Reading an antibody interface with a Spiribacter H-NS protein

A tryptophan, set in a short helix among polar loops, is the only aromatic residue in the site considered here. The target is an H-NS histone family protein from Spiribacter, possibly just one domain of it, and the binder is an antibody Fv. Every structure and binding outcome below is computed, and none is measured.

The target sequence is MDLSNYTIEQLDQIKKDIDKEIVNRKKENAKRAQQELKKVAESYGFNLADLVGGAPVRARKKAAAQFQNPNDASQTWSGRGRKPAWVKAWESAGRSIEDLRIA

The starting antibody is VH: QVQLVQSGAEVKETGESLNISCKVSGNSSTSYEISWVRQMPGNGLEWMGRIFLDSSRTNYRPSFQGHVTISADKSTSTAYLQWRSLKASDTAMYYCAREEEKEGPDGGANVYIDIWGQGTMVTVSS VL: EIVMTQSPLTLPVTPGAPASISCRSSQSLLNDNGNNFLDWYLQKPGQSPQLLIYLASKRASGVPDRFSGSGSGTDFTLKISRVEAEDVGVYYCMQYRRLRDFGQGTRLEIK

This is the structural model for those sequences.
Amino acid sequence: MDLSNYTIEQLDQIKKDIDKEIVNRKKENAKRAQQELKKVAESYGFNLADLVGGAPVRARKKAAAQFQNPNDASQTWSGRGRKPAWVKAWESAGRSIEDLRIA
Amino acid sequence: QVQLVQSGAEVKETGESLNISCKVSGNSSTSYEISWVRQMPGNGLEWMGRIFLDSSRTNYRPSFQGHVTISADKSTSTAYLQWRSLKASDTAMYYCAREEEKEGPDGGANVYIDIWGQGTMVTVSS
Amino acid sequence: EIVMTQSPLTLPVTPGAPASISCRSSQSLLNDNGNNFLDWYLQKPGQSPQLLIYLASKRASGVPDRFSGSGSGTDFTLKISRVEAEDVGVYYCMQYRRLRDFGQGTRLEIK
Repeated sequence: MDLSNYTIEQLDQIKKDIDKEIVNRKKENAKRAQQELKKVAESYGFNLADLVGGAPVRARKKAAAQFQNPNDASQTWSGRGRKPAWVKAWESAGRSIEDLRIA
Repeated sequence: QVQLVQSGAEVKETGESLNISCKVSGNSSTSYEISWVRQMPGNGLEWMGRIFLDSSRTNYRPSFQGHVTISADKSTSTAYLQWRSLKASDTAMYYCAREEEKEGPDGGANVYIDIWGQGTMVTVSS
Repeated sequence: EIVMTQSPLTLPVTPGAPASISCRSSQSLLNDNGNNFLDWYLQKPGQSPQLLIYLASKRASGVPDRFSGSGSGTDFTLKISRVEAEDVGVYYCMQYRRLRDFGQGTRLEIK
């Protein structure tokens, strides 16, 4: 793809569309991976949940989001654990993390 | 250079609706927020609220929540401040302002509000 | 809301003299990374506001070095080392740690 033929606004829109597609494909890949893991466990006579020793694979919930990138809704963070790269980038530009808060 | 061009002055009566605009012109991304700031005659600056153009996400100062509506049209890079029913106390100068990314002392980028529109004077007679 | 309190509200200054404006916030503007989320603006008569200082102490592009900002947490100061006639106007501090709030303004006058 020759990026030199696009305006800055067009490049920004393309970047957003790419990010959305990547998120969707990751979701599909995660579903497929879970299905394959379940099939493999069953082929050996096990339930996948028994092998991982914890909550059912399909029931694992992500911690509630407290922060979201206003320029990419797919980027969220609970506020706990290690700061994501997009949060660090926001702060390194001299901006307040409270601009990202949604909860 | 990025500029904010606001719609022209308005003379209105109490109870009328109004929509004023703030157009971002120049070679710039829509990834920055736009704020609205009120200045009543003889008074200081008062932040009203903001919108992020990309997501249309808004935040309002509580005293303005429900009294005005901030919106945007991303395709035209334009933000709006809207009243459903004007009051005489809405008489003021209204500025829009936007963040700008500037190169910092060490070559890093810093984002801060540095771009202001020319202001829109709204006069509401009772 | 964070209450921003400026003093003095009116500041008459002899040309060439220093000037100092105080801004106090009702909550700390300092974050975990050591940044103070406070800006200083000047509104000259009949004009839109213009940025002077960001992150409490950094001069915006094109701002003369006679302007300096200092302070941390809840107490901030804008200093003009030598006031010139073009510095007349109203100075505002603004916090942006959580949403945004302006101070009442300080009108600088040449006496």

Numbering runs sequentially along each chain. Each variant is compared with the parent, the best design so far.

The first variant combines heavy-chain F52L and light-chain Y96H. F52 rests against target P70 and W90, while Y96 grazes target G94 and S96. The variant binds better than the parent: agree or disagree? Disagree; it is predicted to bind worse. No reliable pose emerges. Leucine may cover the proline and tryptophan less well than a flat ring does, though either mutation could be responsible.

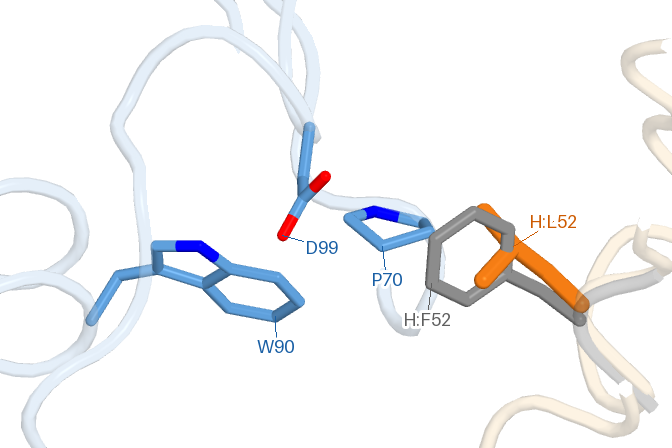
Heavy-chain F52L near target P70, W90 and D99, with the old side chain gray, the new one orange and the target blue. Throughout, dashed lines are the polar contacts of just the one model drawn; a bond that most other predictions lack is treated as absent in the text.

Consider heavy-chain S31T and V111I with light-chain R97L. S31 brushes target N71 and R95. V111 lies against target R95 and shares a backbone hydrogen bond with target A93, and R97's backbone bonds to target S96. Better binder, worse binder or equivalent? Worse, by prediction. The pose is uncertain, but altering side chains at two backbone bonding points might disturb the loops' fit.

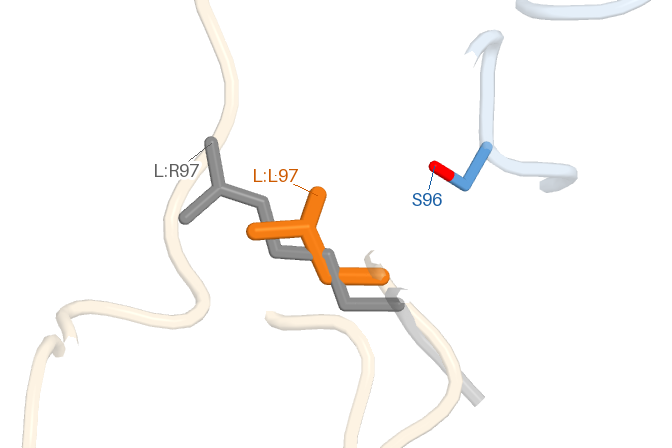
Light-chain R97L beside target S96.

Suppose the heavy chain takes S31N, D54L and A109Q. S31 and D54 only skim the target around N71, and A109 skims target S92 and A93. What happens to binding? Predicted binding increases, and this becomes the parent. N31 and L54 both settle against target N71, Q109 remains marginal, and light-chain R98 gains a salt bridge to target E98. Fuller coverage of N71 is a plausible cause, though the mutations are not separated.

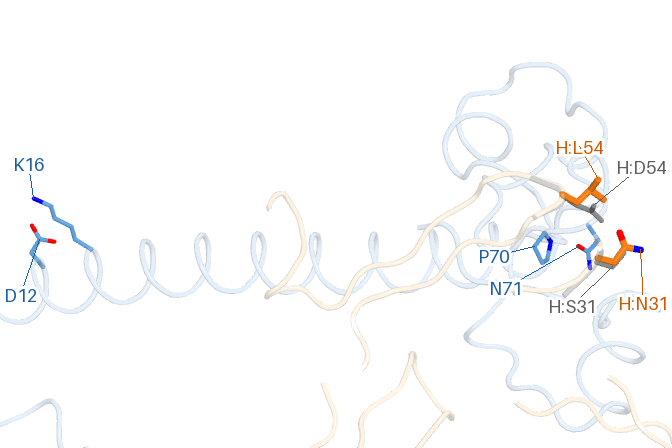
Heavy-chain D54L and S31N with target P70, N71, D12 and K16.

Take heavy-chain R50K with light-chain R98I. R50 forms a salt bridge with target D99, and R98 forms one with target E98 while lying near the like-charged target R101. Does the variant retain, exceed or fall short of the parent's binding? It is predicted to fall short, with no dependable pose. Isoleucine cannot pair with an acid, and lysine keeps the charge but may miss arginine's reach and bonding geometry.

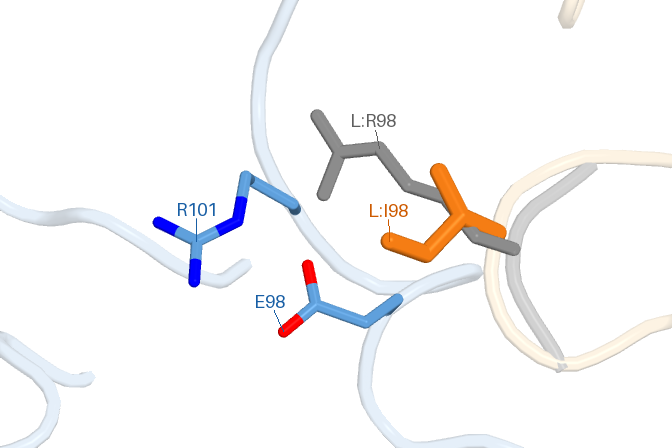
Light-chain R98I near target E98 and R101.

Heavy-chain R50E and R57H replace two arginines. R50 pairs with target D99, while R57 hydrogen-bonds to the backbone of target Q68 and D99 and lies against P70 and I102. Is binding up, down or flat? Sharply down in the prediction, and the pose is unresolved. Glutamate would probably repel target D99, and histidine is likely too short to span R57's contacts.

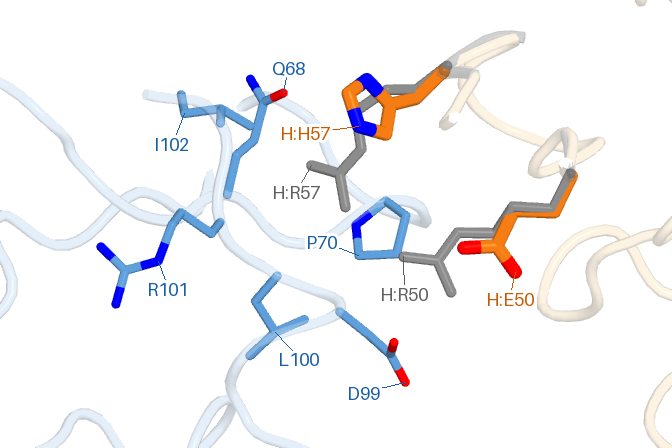
Heavy-chain R57H and R50E overlaid on the parent's pose, near target Q68, P70, D99 and I102.

Heavy-chain L54 rests on target N71, and heavy-chain E103 has no lasting contact. Do L54A and E103K reduce the binder's hold? No, the predicted hold becomes firmer, and both are carried forward. A54 still meets target N71, so a methyl group seems sufficient there. K103 makes no stable contact, and the contacts do not explain the gain.

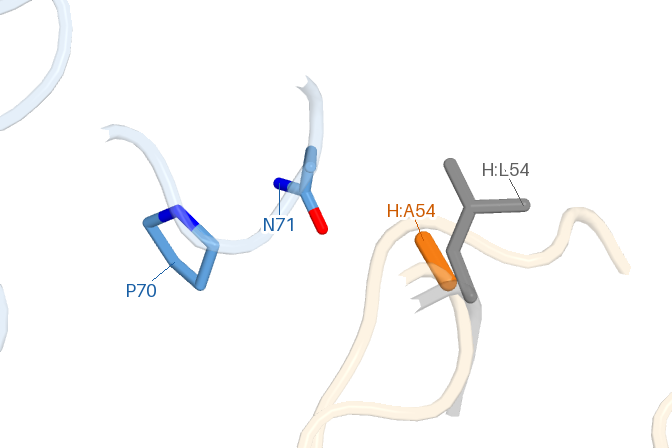
Heavy-chain L54A beside target P70 and N71.

Heavy-chain N31T and light-chain L55Y alter one residue lying against target N71 and another grazing target G94, respectively. This improves on the parent: agree or disagree? Disagree; modelled binding is worse. Yet T31 keeps its contact, and Y55 both presses on target G94 and hydrogen-bonds to its backbone. The contacts leave the loss unexplained, a reminder that an extra hydrogen bond guarantees nothing.

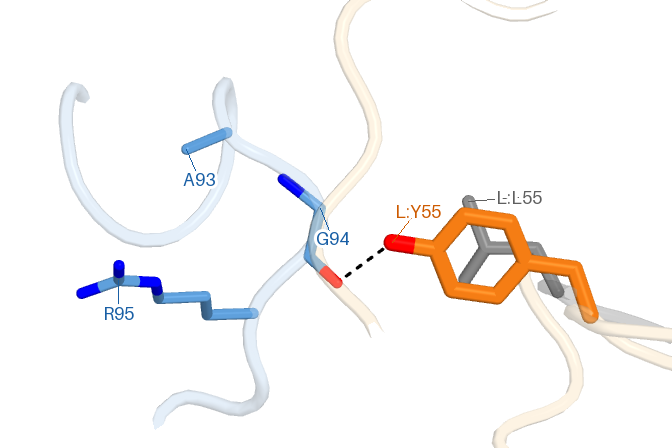
Light-chain L55Y with target A93, G94 and R95.

Consider heavy-chain N110L and light-chain N35F, where the asparagines only brush target A93 and E91, respectively. Better, worse or equivalent? A better binder by prediction, and the new parent. L110 sits against target A93, and F35 covers target G94. Alanine and glycine leave a shallow surface that nonpolar groups can approach closely, which probably suits this pair of mutations.

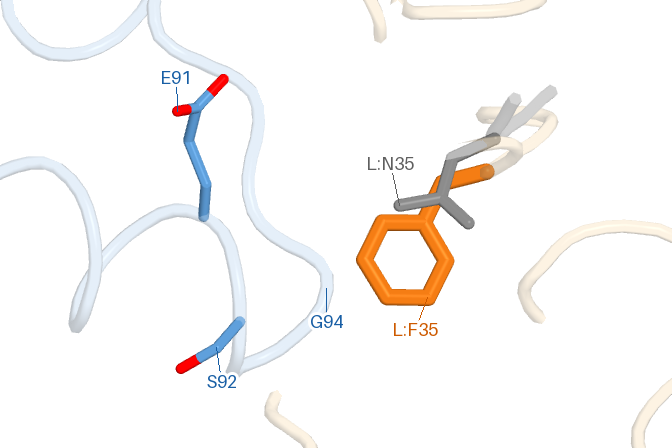
Light-chain N35F near target E91, S92 and G94.

Suppose the heavy chain takes Y32L, R57T and E99Q. Y32 skims target N71, R57 spans target Q68, P70, D99 and I102, and E99 forms a salt bridge with target R95. What happens to binding? It is expected to decrease. T57 loses all lasting contact, while L32 and Q99 merely graze target R95. Giving up both the arginine's hydrogen bonds and a charge pair is the likely cost.

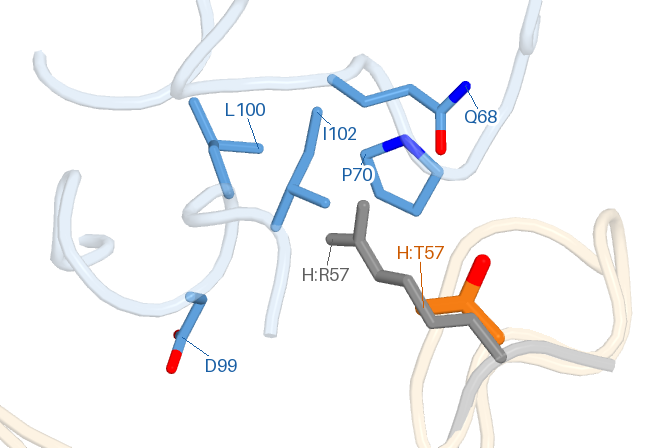
Heavy-chain R57T with target Q68, P70, D99, L100 and I102.

Take heavy-chain F52M with light-chain N33S and R97Q. F52 covers target P70 and W90, N33 brushes target E91, and R97's backbone bonds to target S96. Does the variant retain, exceed or fall short of the parent's binding? It falls far short in the prediction. Q97 keeps the backbone bond and S33 stays peripheral, but M52 holds only target W90. Heavy-chain N31, S55 and R57 also lose contacts along target Q68 to N71, suggesting that the ring helps seat this whole loop.

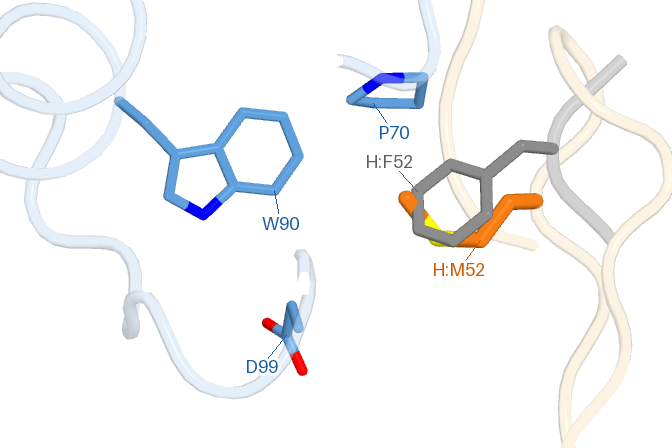
Heavy-chain F52M near target P70, W90 and D99.

Heavy-chain S55 touches target P70 and hydrogen-bonds to its backbone, while heavy-chain Q109 skims target S92 and A93. After S55T and Q109T, is binding up, down or flat? Up, as computed, so this becomes the parent. T55 preserves the bond and also reaches target N71, whereas T109 remains marginal. Adding a methyl group while keeping the hydroxyl at position 55 is the likelier explanation.

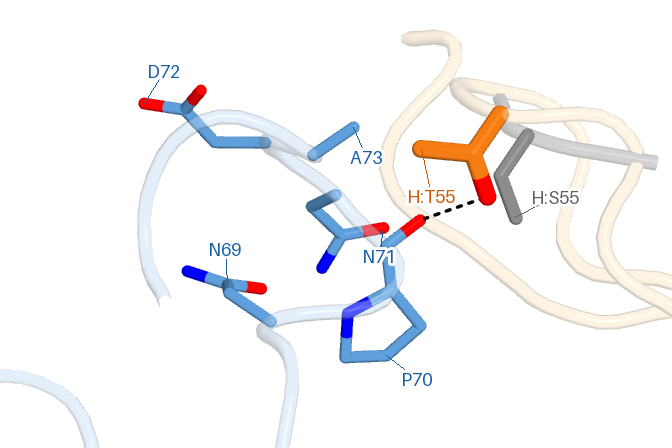
Heavy-chain S55T beside the target loop from N69 to A73.

Heavy-chain L110 lies against target A93, and light-chain R100 forms a salt bridge with target D99. Do L110R and R100S reduce the hold? Yes, the predicted hold is greatly reduced. R110 trades its packing for a hydrogen bond to the backbone of target S92, and S100 makes no lasting contact. A new salt bridge from heavy-chain E33 to target R95 apparently cannot repay those losses.

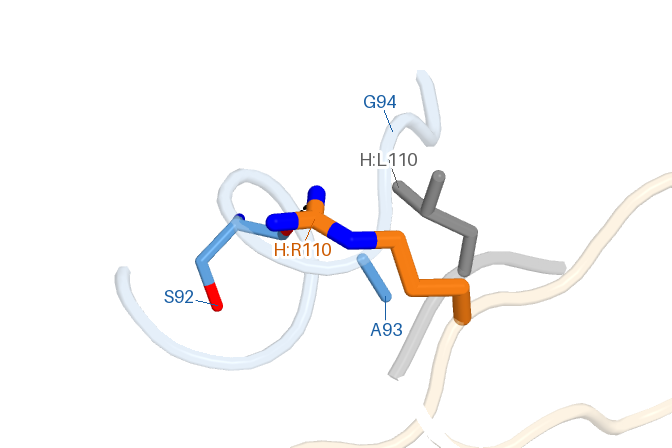
Heavy-chain L110R near target S92, A93 and G94.

Heavy-chain E100A, G104L and I113T change three CDR-H3 residues with no stable target contact. This variant binds better: agree or disagree? Disagree; it is predicted to be about equal, and the parent stays. The replacements do not engage the target either, which probably explains their tolerance.

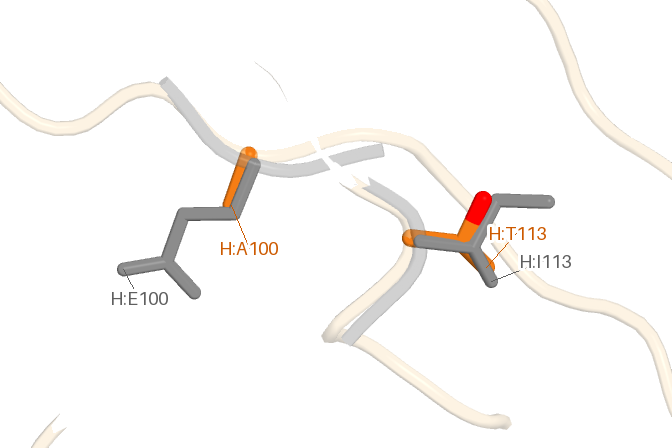
Heavy-chain E100A and I113T, with no target residue close enough to draw.

Consider heavy-chain D106S and light-chain Y96R. D106 has no lasting contact, and Y96 grazes target G94 and S96. Better, worse or equivalent? About equivalent in the model, so neither is kept. R96 hydrogen-bonds to the backbone of target G94, but light-chain L55 loses the packing it now has on that glycine, and heavy-chain F52 slips off target W90. Gains and losses may cancel.

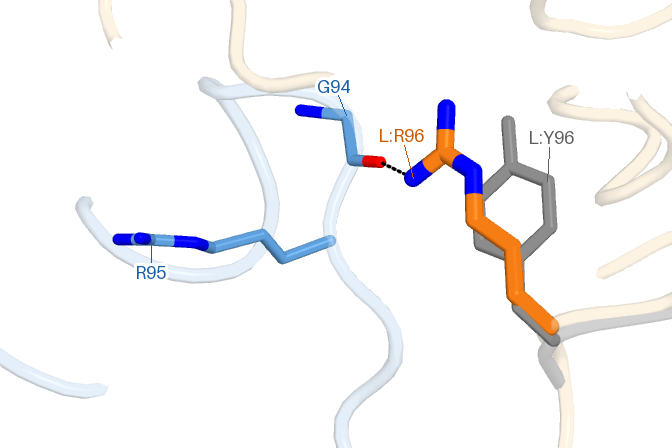
Light-chain Y96R with target G94 and R95.

Suppose the heavy chain takes F52N and V111A. F52 covers target P70 and W90, and V111 lies against target R95 while bonding to the backbone of target A93. What happens to binding? Predicted binding drops steeply, and no trustworthy pose remains. Both replacements shrink a nonpolar contact surface, which may leave two patches unsupported.

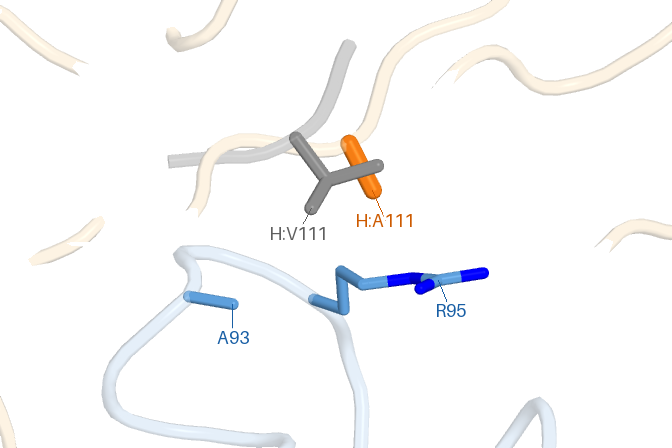
Heavy-chain V111A near target A93 and R95.

Now pair heavy-chain G104L with light-chain Y96R. G104 has no stable contact, and Y96 skims target G94 and S96. Does the variant retain, exceed or fall short of the parent's binding? It is predicted roughly to retain it, and the parent stands. L104 stays unengaged, while R96 again bonds to target G94 as light-chain L55 loses its packing there. The repetition suggests an even trade.

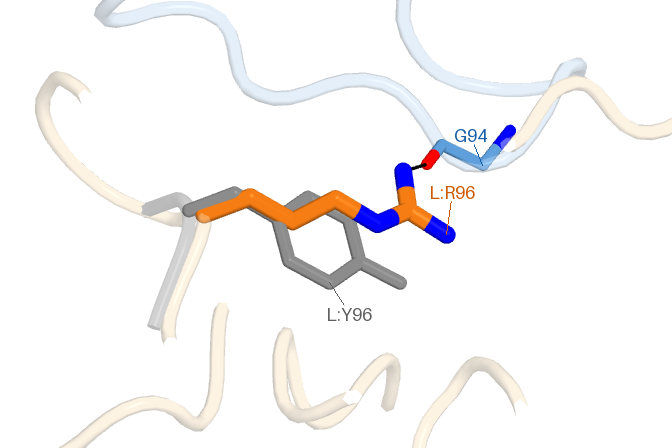
Light-chain Y96R beside target G94.

Heavy-chain L53P and G108T alter two residues that make no lasting target contact. Is binding up, down or flat? Essentially flat, as computed, so the parent remains. Neither replacement engages the target. Heavy-chain N31 gains a backbone hydrogen bond to target N71, while heavy-chain R50 and R57 lose some packing, shifts that perhaps offset each other.

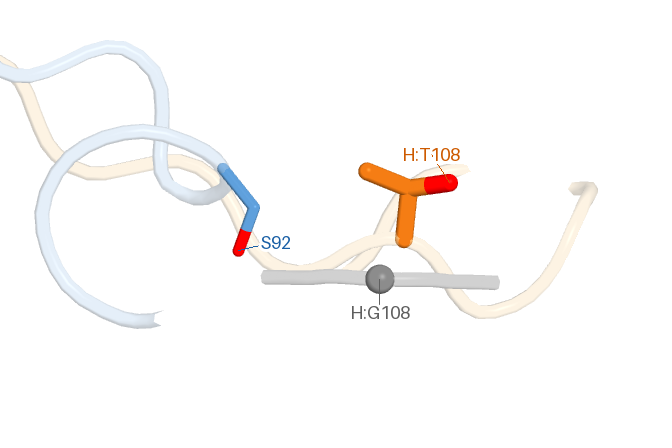
Heavy-chain G108T near target S92.

The best design overall carries heavy-chain S31N, D54A, S55T, E103K, A109T and N110L, plus light-chain N35F. It is predicted to bind far better than the start, with moderate confidence in the modelled interface.

Its sequence is VH: QVQLVQSGAEVKETGESLNISCKVSGNSSTNYEISWVRQMPGNGLEWMGRIFLATSRTNYRPSFQGHVTISADKSTSTAYLQWRSLKASDTAMYYCAREEEKKGPDGGTLVYIDIWGQGTMVTVSS VL: EIVMTQSPLTLPVTPGAPASISCRSSQSLLNDNGFNFLDWYLQKPGQSPQLLIYLASKRASGVPDRFSGSGSGTDFTLKISRVEAEDVGVYYCMQYRRLRDFGQGTRLEIK

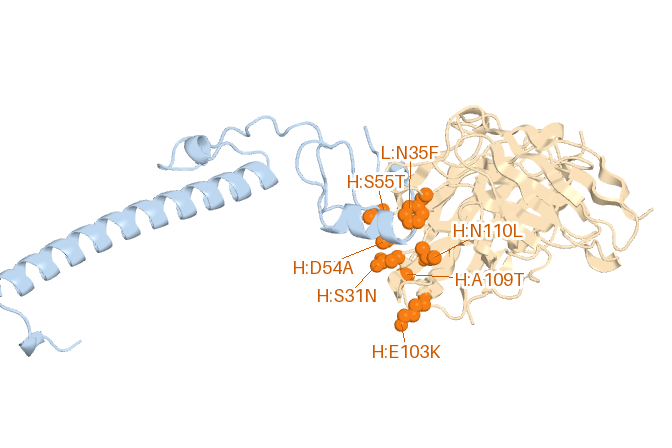
The final complex, with the target pale blue, the binder pale orange and side chains that differ from the start as orange spheres.

The predictions favor a binder that meets the target's charges. Heavy-chain R50 and light-chain R100 pair with target D99, light-chain R98 lies against target E98, and heavy-chain E99 pairs with target R95. Heavy-chain R57 supplies the length to reach the backbone of target Q68 and D99.

They also favor phenylalanine at heavy-chain 52 over target P70 and W90, with asparagine, alanine and threonine at heavy-chain 31, 54 and 55 around target N71. Nonpolar side chains suit target A93 to R95, supplied by heavy-chain L110 and V111 and light-chain F35, F37 and L55.

Because mutations came in groups, each preference is an inference. Still, the predictions argue against removing the ring at heavy-chain 52, shortening or reversing the arginines around target D99, or counting on a new hydrogen bond to make up for lost packing.